Biochemist: The target is a DUF6972 domain-containing protein from Cyanophyceae, and the binder is a nanobody.

Target sequence: MPLEDGDKRKPPRGLNLAERHVQKHLPDTPQMLKLLKEDGKAHVFNDLQTLLEVTEALFESGEFVGTVRGHERYGMYFDRAIGYRIDLEGTRLPLYFAEMKIIKGEYHVIPRTKPSEVI

Starting nanobody: QVQLVETGGGLVQPGGSLRLSCTASGYIFIAYAMNWVRQAPGKGLEWLSGIEFVGGTTYYVDSVKGRFTISRDNAKNTLYLQMNSLQPDDTAVYFCARDKGIAFSLSSLNYWGQGTQVTVSS

Predicted starting complex, target first:
Amino acid sequence: MPLEDGDKRKPPRGLNLAERHVQKHLPDTPQMLKLLKEDGKAHVFNDLQTLLEVTEALFESGEFVGTVRGHERYGMYFDRAIGYRIDLEGTRLPLYFAEMKIIKGEYHVIPRTKPSEVI
Amino acid sequence: QVQLVETGGGLVQPGGSLRLSCTASGYIFIAYAMNWVRQAPGKGLEWLSGIEFVGGTTYYVDSVKGRFTISRDNAKNTLYLQMNSLQPDDTAVYFCARDKGIAFSLSSLNYWGQGTQVTVSS
Repeated sequence: MPLEDGDKRKPPRGLNLAERHVQKHLPDTPQMLKLLKEDGKAHVFNDLQTLLEVTEALFESGEFVGTVRGHERYGMYFDRAIGYRIDLEGTRLPLYFAEMKIIKGEYHVIPRTKPSEVI
Repeated sequence: QVQLVETGGGLVQPGGSLRLSCTASGYIFIAYAMNWVRQAPGKGLEWLSGIEFVGGTTYYVDSVKGRFTISRDNAKNTLYLQMNSLQPDDTAVYFCARDKGIAFSLSSLNYWGQGTQVTVSS
């Protein structure tokens, strides 16, 4: 039997949503604005509907990206902009990639330009 | 804080229909998959049906497929179970439950309602 004929690491489906991380990835929330001020940029989905659509897609089709600081990441590209990165000048960069991040038995999703760099 | 409240149970004749409702509060309802489970008298828990949060994909145990329909109204924070062609062996307490993720199994359900009684008898 072949050992593995593809990426066998699919997102675990029985973990809790880290609800505290949802708001910072939605436009114009206090949490997003805090992140923008602290980091000089924020990554947000277009809206909550898009965040949820991306989450379902990641559970179905997300591929293991790697582990960053002990936290597994699963990601995929989308054929449309699912969000944007905004900077302090208000400049927006459309985002076509998203990752599900697993931390301490919880998950949340982040829109990104490309897969996280694995260390 | 998470609260799930089922309503709509009752007594119905064989072949009849009921619609169960489950009203959710205390969490972001639209971010969670939801499930229906039942417990017949003297029996264990039986997972019946589940629904994803956005895509609306639905899942059913074979014994209710075609007779029961799960649905949700995210604007009202409400989950539904439409039950048609009810038979005496559908008599049970019916529970709604929140999934930890989208696993659709008894072991993945972390918050439960109090249940509503459905009795099917002539």

Where do they meet?

Structural biologist: The target's site combines a loop, Arg13 to Leu17, with helical surfaces around Glu19 and from Leu48 to Glu60. Numbering runs sequentially along each chain, without an antibody scheme. All the structures and binding effects here are computed predictions, not measurements.

Biochemist: What happens with Phe53→Ala, in the nanobody's CDR2?

Structural biologist: Phe53 rests against the target's Leu52, Thr55 and Glu56, and its backbone hydrogen-bonds to Glu56. The variant is predicted to bind worse, and it cannot be placed reliably on the target. A methyl group probably leaves bare much of the helical surface that the ring covers. The starting design remains the incumbent, meaning the best so far.

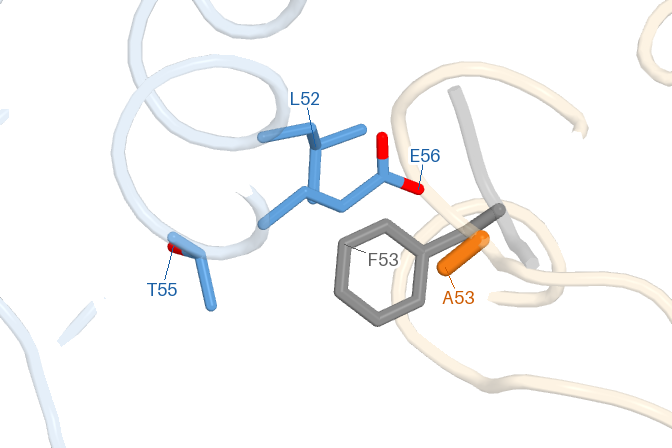
Phe53→Ala is overlaid on the earlier pose, with the old side chain gray, the new one orange, and target Leu52, Thr55 and Glu56 blue. Only one of the repeated predictions is pictured each time, with dashes for its possible hydrogen bonds; the discussion ignores those that don't recur across predictions.

Biochemist: And Ile28→Leu, in CDR1?

Structural biologist: Ile28 only grazes the target's Glu19. The modelled interface improves, making this the incumbent. Leucine has just as little contact with Glu19, and the binder's Ile30 loses its packing against target Leu48, so the contacts do not explain the gain.

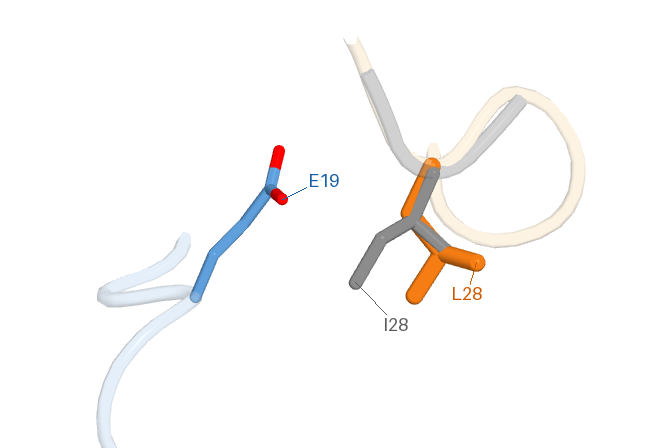
Ile28→Leu is shown beside target Glu19.

Biochemist: How does Val54→Leu fare in CDR2?

Structural biologist: Val54 sits against the target's Gln49, Leu52, Glu53 and Glu56, with a backbone hydrogen bond to Glu56. Predicted binding is reduced, so valine stays. Leucine keeps most of these contacts but misses Gln49, and the neighboring Gly55 loses its backbone bond to target Glu56. CDR3 contacts also shift toward target Arg13. The longer side chain may disturb how CDR2 sits on the helix.

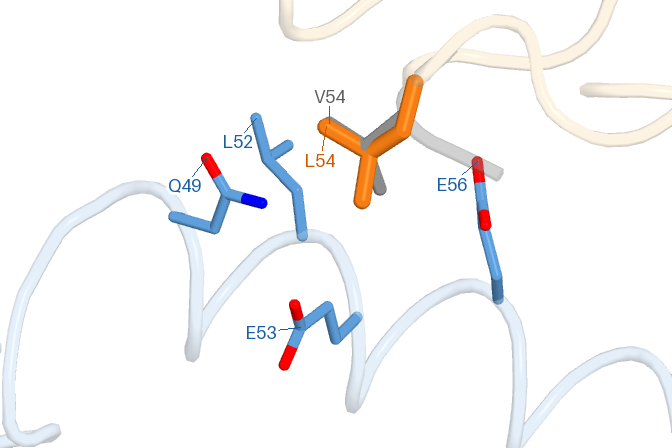
Val54→Leu is shown with target Gln49, Leu52, Glu53 and Glu56.

Biochemist: What about Asn110→Ile, in CDR3?

Structural biologist: Asn110 hydrogen-bonds to the target's Asn16. The modelled interface deteriorates, and the replacement is dropped. Isoleucine hardly reaches Asn16, and other CDR3 contacts again shift toward target Arg13. The likely cost is the hydrogen bond, which a hydrocarbon side chain cannot supply.

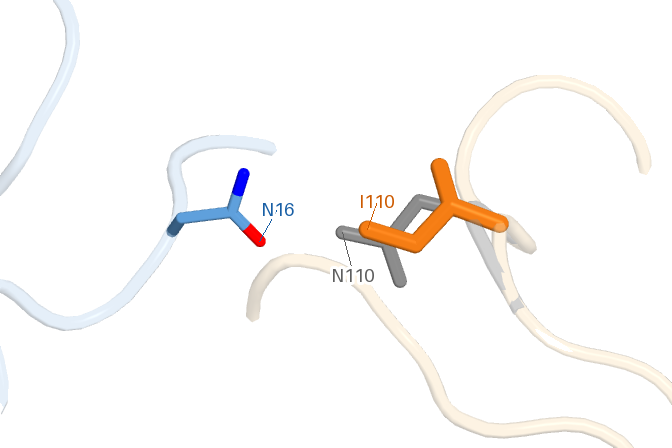
Asn110→Ile appears next to target Asn16.

Biochemist: What does Glu52→Arg do in CDR2?

Structural biologist: The binder's Glu52 lies near the target's Glu56, putting two negative charges together. This variant is predicted to bind better and becomes the incumbent. Arg52 packs against target Glu56 and Glu60 and forms salt bridges with both, while the binder's Leu28 engages Glu19 more closely. Turning repulsion into attraction probably outweighs a few contacts lost elsewhere and the proximity of the target's positive Arg13.

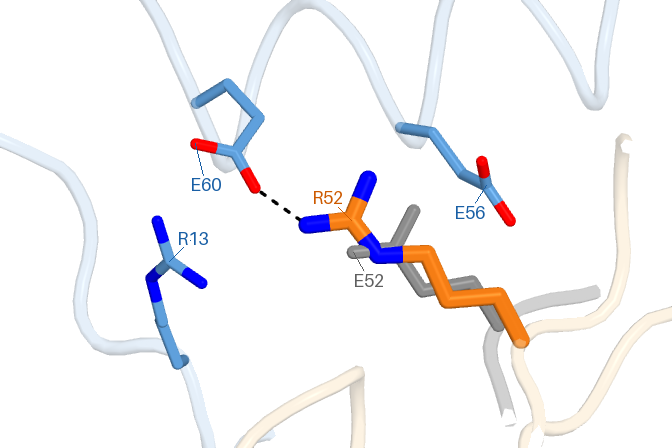
Glu52→Arg is shown among target Arg13, Glu56 and Glu60.

Biochemist: Back in CDR1, what comes of Tyr32→Val?

Structural biologist: Tyr32 lies against the target's Leu17 and hydrogen-bonds to Glu19. Predicted binding is sharply reduced, with no dependable arrangement of the complex, so tyrosine stays. Valine has neither the ring's reach nor its hydroxyl, and presumably cannot serve both a nonpolar and a polar partner.

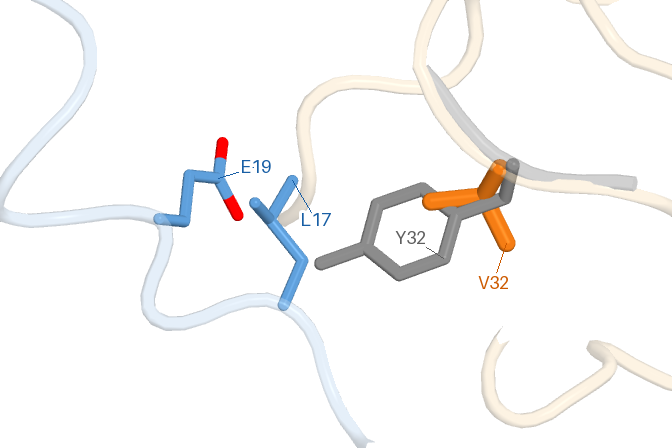
Tyr32→Val is shown with target Leu17 and Glu19.

Biochemist: And Lys100→Val, in CDR3?

Structural biologist: Lys100 runs along the target's Gly14, Leu15 and Asn16. The variant is predicted to bind far worse and is set aside. Valine still touches Gly14 and Leu15 and adds a backbone bond to Gly14, but loses Asn16. Although some contacts form elsewhere, hydrogen bonds disappear between binder Gly101 and target Leu15, and between binder Tyr32 and target Glu19. A short, branched side chain may change how the two loops line up.

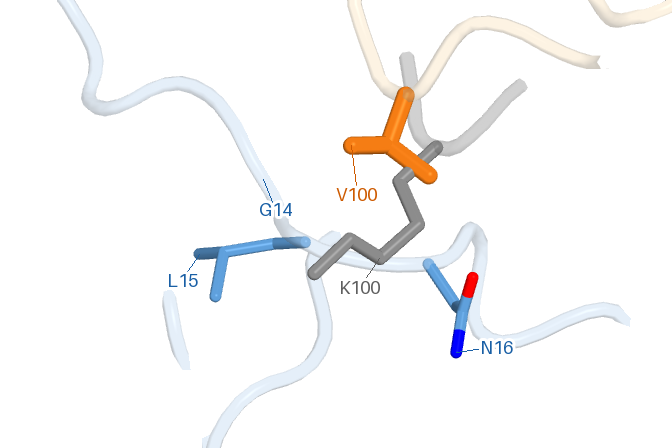
Lys100→Val appears alongside target Gly14, Leu15 and Asn16.

Biochemist: What about Ala103→Tyr, in the same loop?

Structural biologist: Ala103 touches the target's Arg13. The modelled interface deteriorates severely, and alanine is retained. The variant's position is too uncertain to read contacts from, but there may be no room for a large ring beside the target's loop.

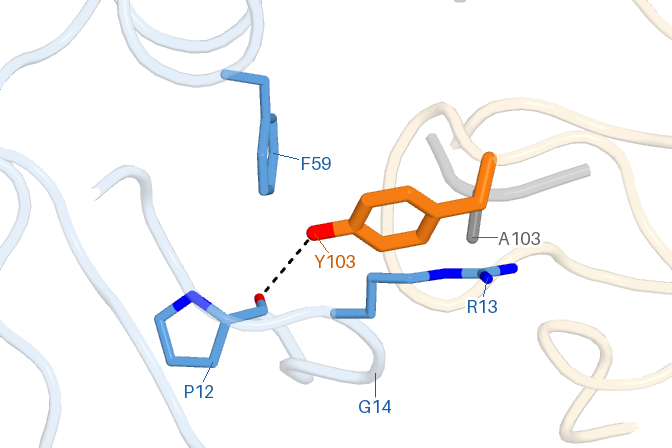
Ala103→Tyr is shown with target Pro12, Arg13, Gly14 and Phe59.

Biochemist: How does Arg52→Asn compare with the incumbent?

Structural biologist: Arg52 forms salt bridges with the target's Glu56 and Glu60, close to Arg13. Predicted binding is greatly reduced, and no convincing pose emerges. Asparagine is neutral and shorter, which suggests that this position needs positive charge, reach or both, beyond simply being free of an acid. Arginine stays.

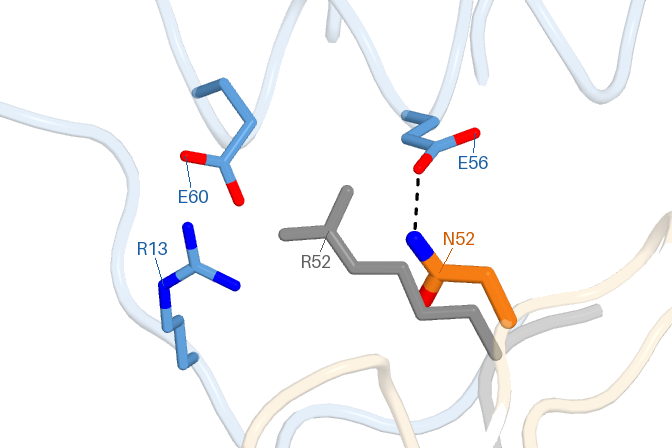
Arg52→Asn is shown near target Arg13, Glu56 and Glu60.

Biochemist: What happens with Ala31→Trp, in CDR1?

Structural biologist: Ala31 makes only glancing contact with the target's Leu17, Leu52 and Tyr107. The variant is predicted to bind much worse, has no trustworthy placement, and is dropped. Light contact need not mean spare room, and the indole is probably too bulky here.

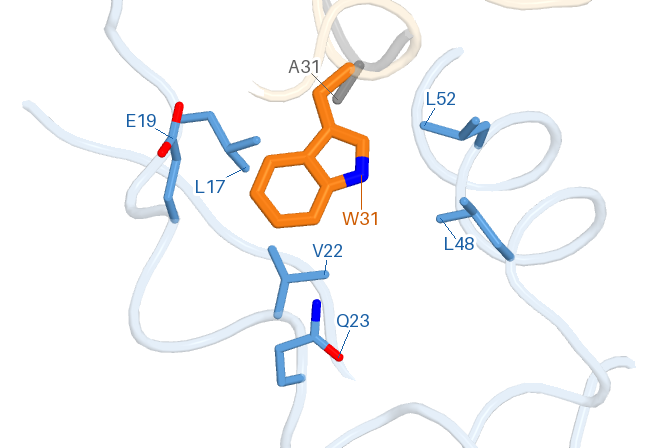
Ala31→Trp appears with target Leu17, Glu19, Val22, Gln23, Leu48 and Leu52.

Biochemist: And Val54→His?

Structural biologist: In the incumbent, Val54 contacts the target's Leu52, Glu53 and Glu56, with its backbone bonded to Glu56. The modelled interface deteriorates greatly, so the incumbent stands. No reliable geometry is available for histidine, but together with the leucine result, this suggests that the position tolerates extra bulk poorly.

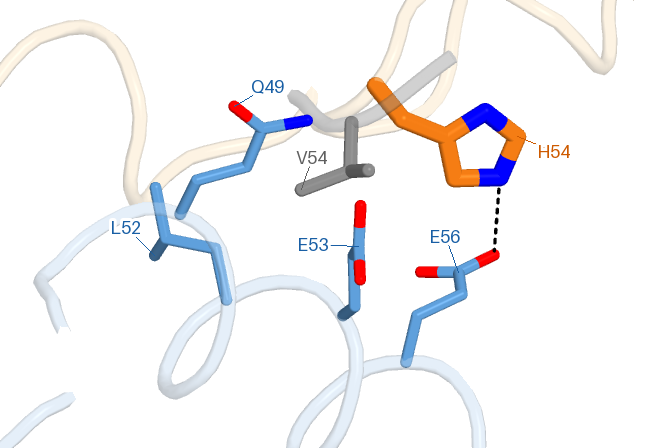
Val54→His is shown with target Gln49, Leu52, Glu53 and Glu56.

Biochemist: What does Ile30→Ala do in CDR1?

Structural biologist: In the incumbent's model, Ile30 leans on the target's Leu48 and Leu52. Predicted binding is improved, and the replacement is carried forward. Alanine only brushes those leucines, but the binder's Leu28 now packs against Leu48, while Lys100 loses its packing with target Leu15. The smaller residue may let CDR1 settle more comfortably, with Leu28 taking over some of the hydrophobic contact.

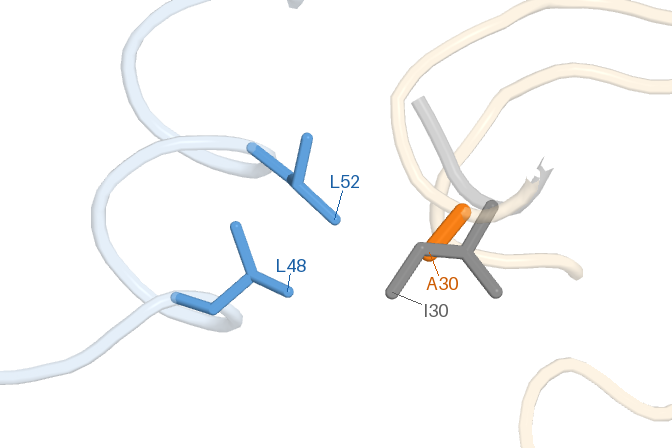
Ile30→Ala is shown beside target Leu48 and Leu52.

Biochemist: What about Val54→Ala?

Structural biologist: Val54 now touches the target's Leu52 and Glu53 and keeps its backbone bond to Glu56. The variant is predicted to bind better and takes over as incumbent. Ala54 packs against all three, and its backbone hydrogen-bonds to both Gln49 and Glu56. The salt bridge from binder Arg52 to target Glu56, which comes and goes between models, is regained. A small side chain probably lets the backbone approach the helix, consistent with both the leucine and histidine results.

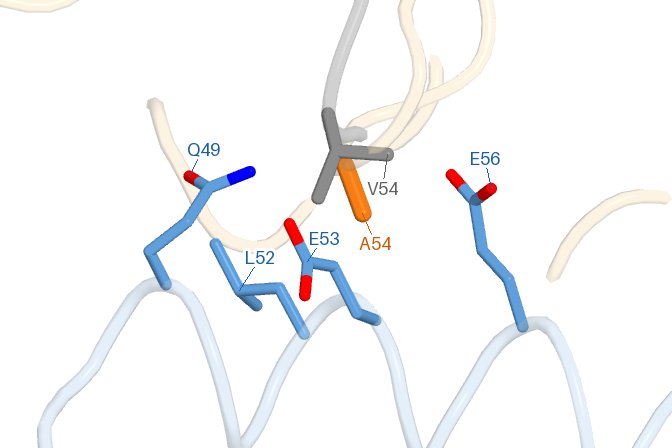
Val54→Ala appears with target Gln49, Leu52, Glu53 and Glu56.

Biochemist: How does Phe53→Ala fare on this background?

Structural biologist: Phe53 still covers the target's Leu52, Thr55 and Glu56, with a backbone bond to Glu56. This time predicted binding is greatly reduced, and the complex again has no well-defined arrangement. The replacements accumulated elsewhere apparently cannot make up for the ring, which is kept.

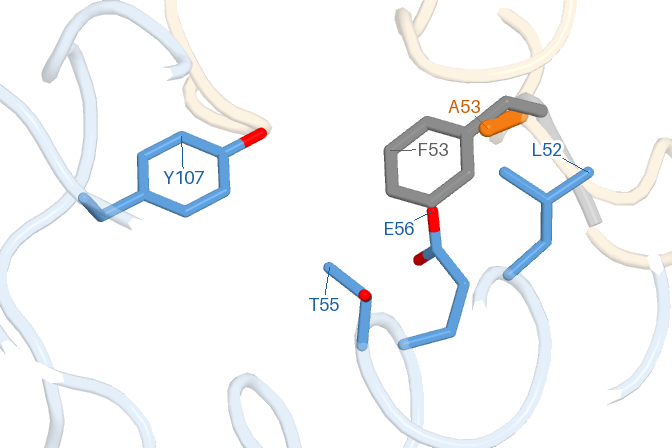
Phe53→Ala is shown with target Leu52, Thr55, Glu56 and Tyr107.

Biochemist: And Phe53→Tyr?

Structural biologist: That adds a hydroxyl to the same ring lying against target Leu52, Thr55 and Glu56. The variant is predicted to bind far worse, with no credible pose, so phenylalanine remains. The hydroxyl might crowd the site or be buried without a partner. Taken with alanine, it suggests a close fit to phenylalanine's size and nonpolar character.

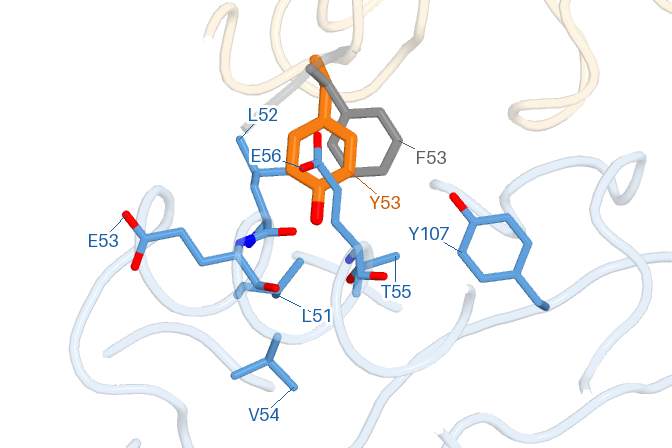
Phe53→Tyr is overlaid on the earlier pose, with target Leu51 through Glu56 and Tyr107.

Biochemist: What comes of Ile102→Ser, in CDR3?

Structural biologist: Ile102 packs against the target's Arg13 and Phe59 and shares a backbone-to-backbone hydrogen bond with Arg13. The modelled interface deteriorates severely, and isoleucine is kept. The variant cannot be positioned with confidence. Serine could in principle make the same backbone bond, so lost hydrophobic packing is the likelier cause.

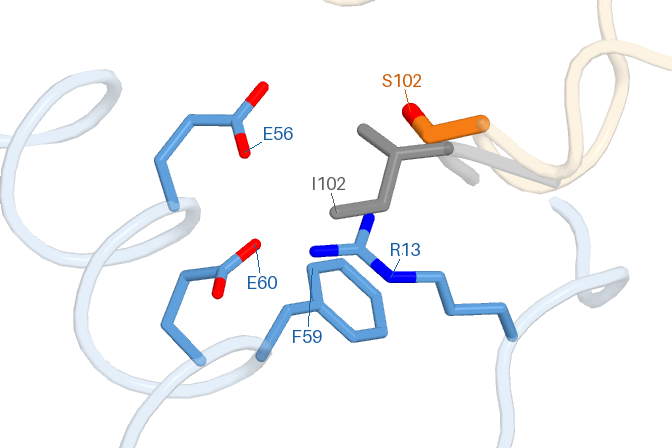
Ile102→Ser is shown with target Arg13, Glu56, Phe59 and Glu60.

Biochemist: What does Arg52→Asn do in the present incumbent?

Structural biologist: Arg52 lies against the target's Glu56, near Arg13, and pairs its charge with Glu56 and Glu60. Predicted binding is again sharply reduced, without a reliable pose, and the incumbent holds. The same outcome on two backgrounds supports the inference that these salt bridges matter.

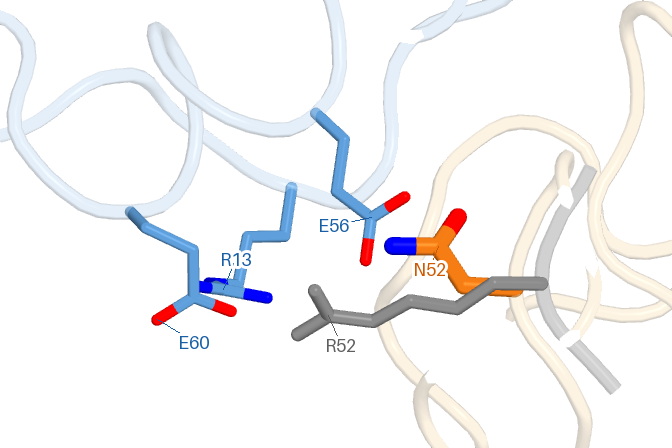
Arg52→Asn appears beside target Arg13, Glu56 and Glu60.

Biochemist: Which design ranks highest overall?

Structural biologist: The one carrying Ile28→Leu + Ile30→Ala + Glu52→Arg + Val54→Ala. It is predicted to bind far better than the start, and its interface is modelled with confidence.

Final nanobody: QVQLVETGGGLVQPGGSLRLSCTASGYLFAAYAMNWVRQAPGKGLEWLSGIRFAGGTTYYVDSVKGRFTISRDNAKNTLYLQMNSLQPDDTAVYFCARDKGIAFSLSSLNYWGQGTQVTVSS

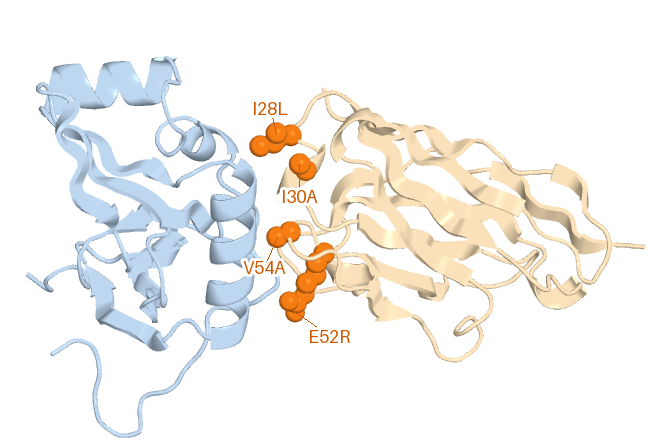
The final complex is shown with the target pale blue, the binder pale orange, and the side chains that differ from the start as orange spheres.

Biochemist: So what does this target want from a binder?

Structural biologist: In CDR2, the predictions favor arginine at 52 to pair with target Glu56 and Glu60, phenylalanine at 53 to cover target Leu52 and Thr55, and a small alanine at 54, whose backbone bonds to the helix.

In CDR1, they favor Tyr32 against the target's Leu17 and Glu19, Leu28 against its Glu19 and Leu48, and small residues at 30 and 31. In CDR3, the long Lys100 follows the target's loop, Gly101 and Ile102 bond to that loop's backbone, Ile102 supplies hydrophobic contact with target Phe59, and Asn110 offers a polar partner to target Asn16.

On the binder, the predictions argue against an acid or a short neutral residue at 52, shrinking or hydroxylating the ring at 53, and adding bulk at 31, 54 or 103. They also disfavor valine at 32 or 100, a small polar residue at 102, and a hydrophobic one at 110.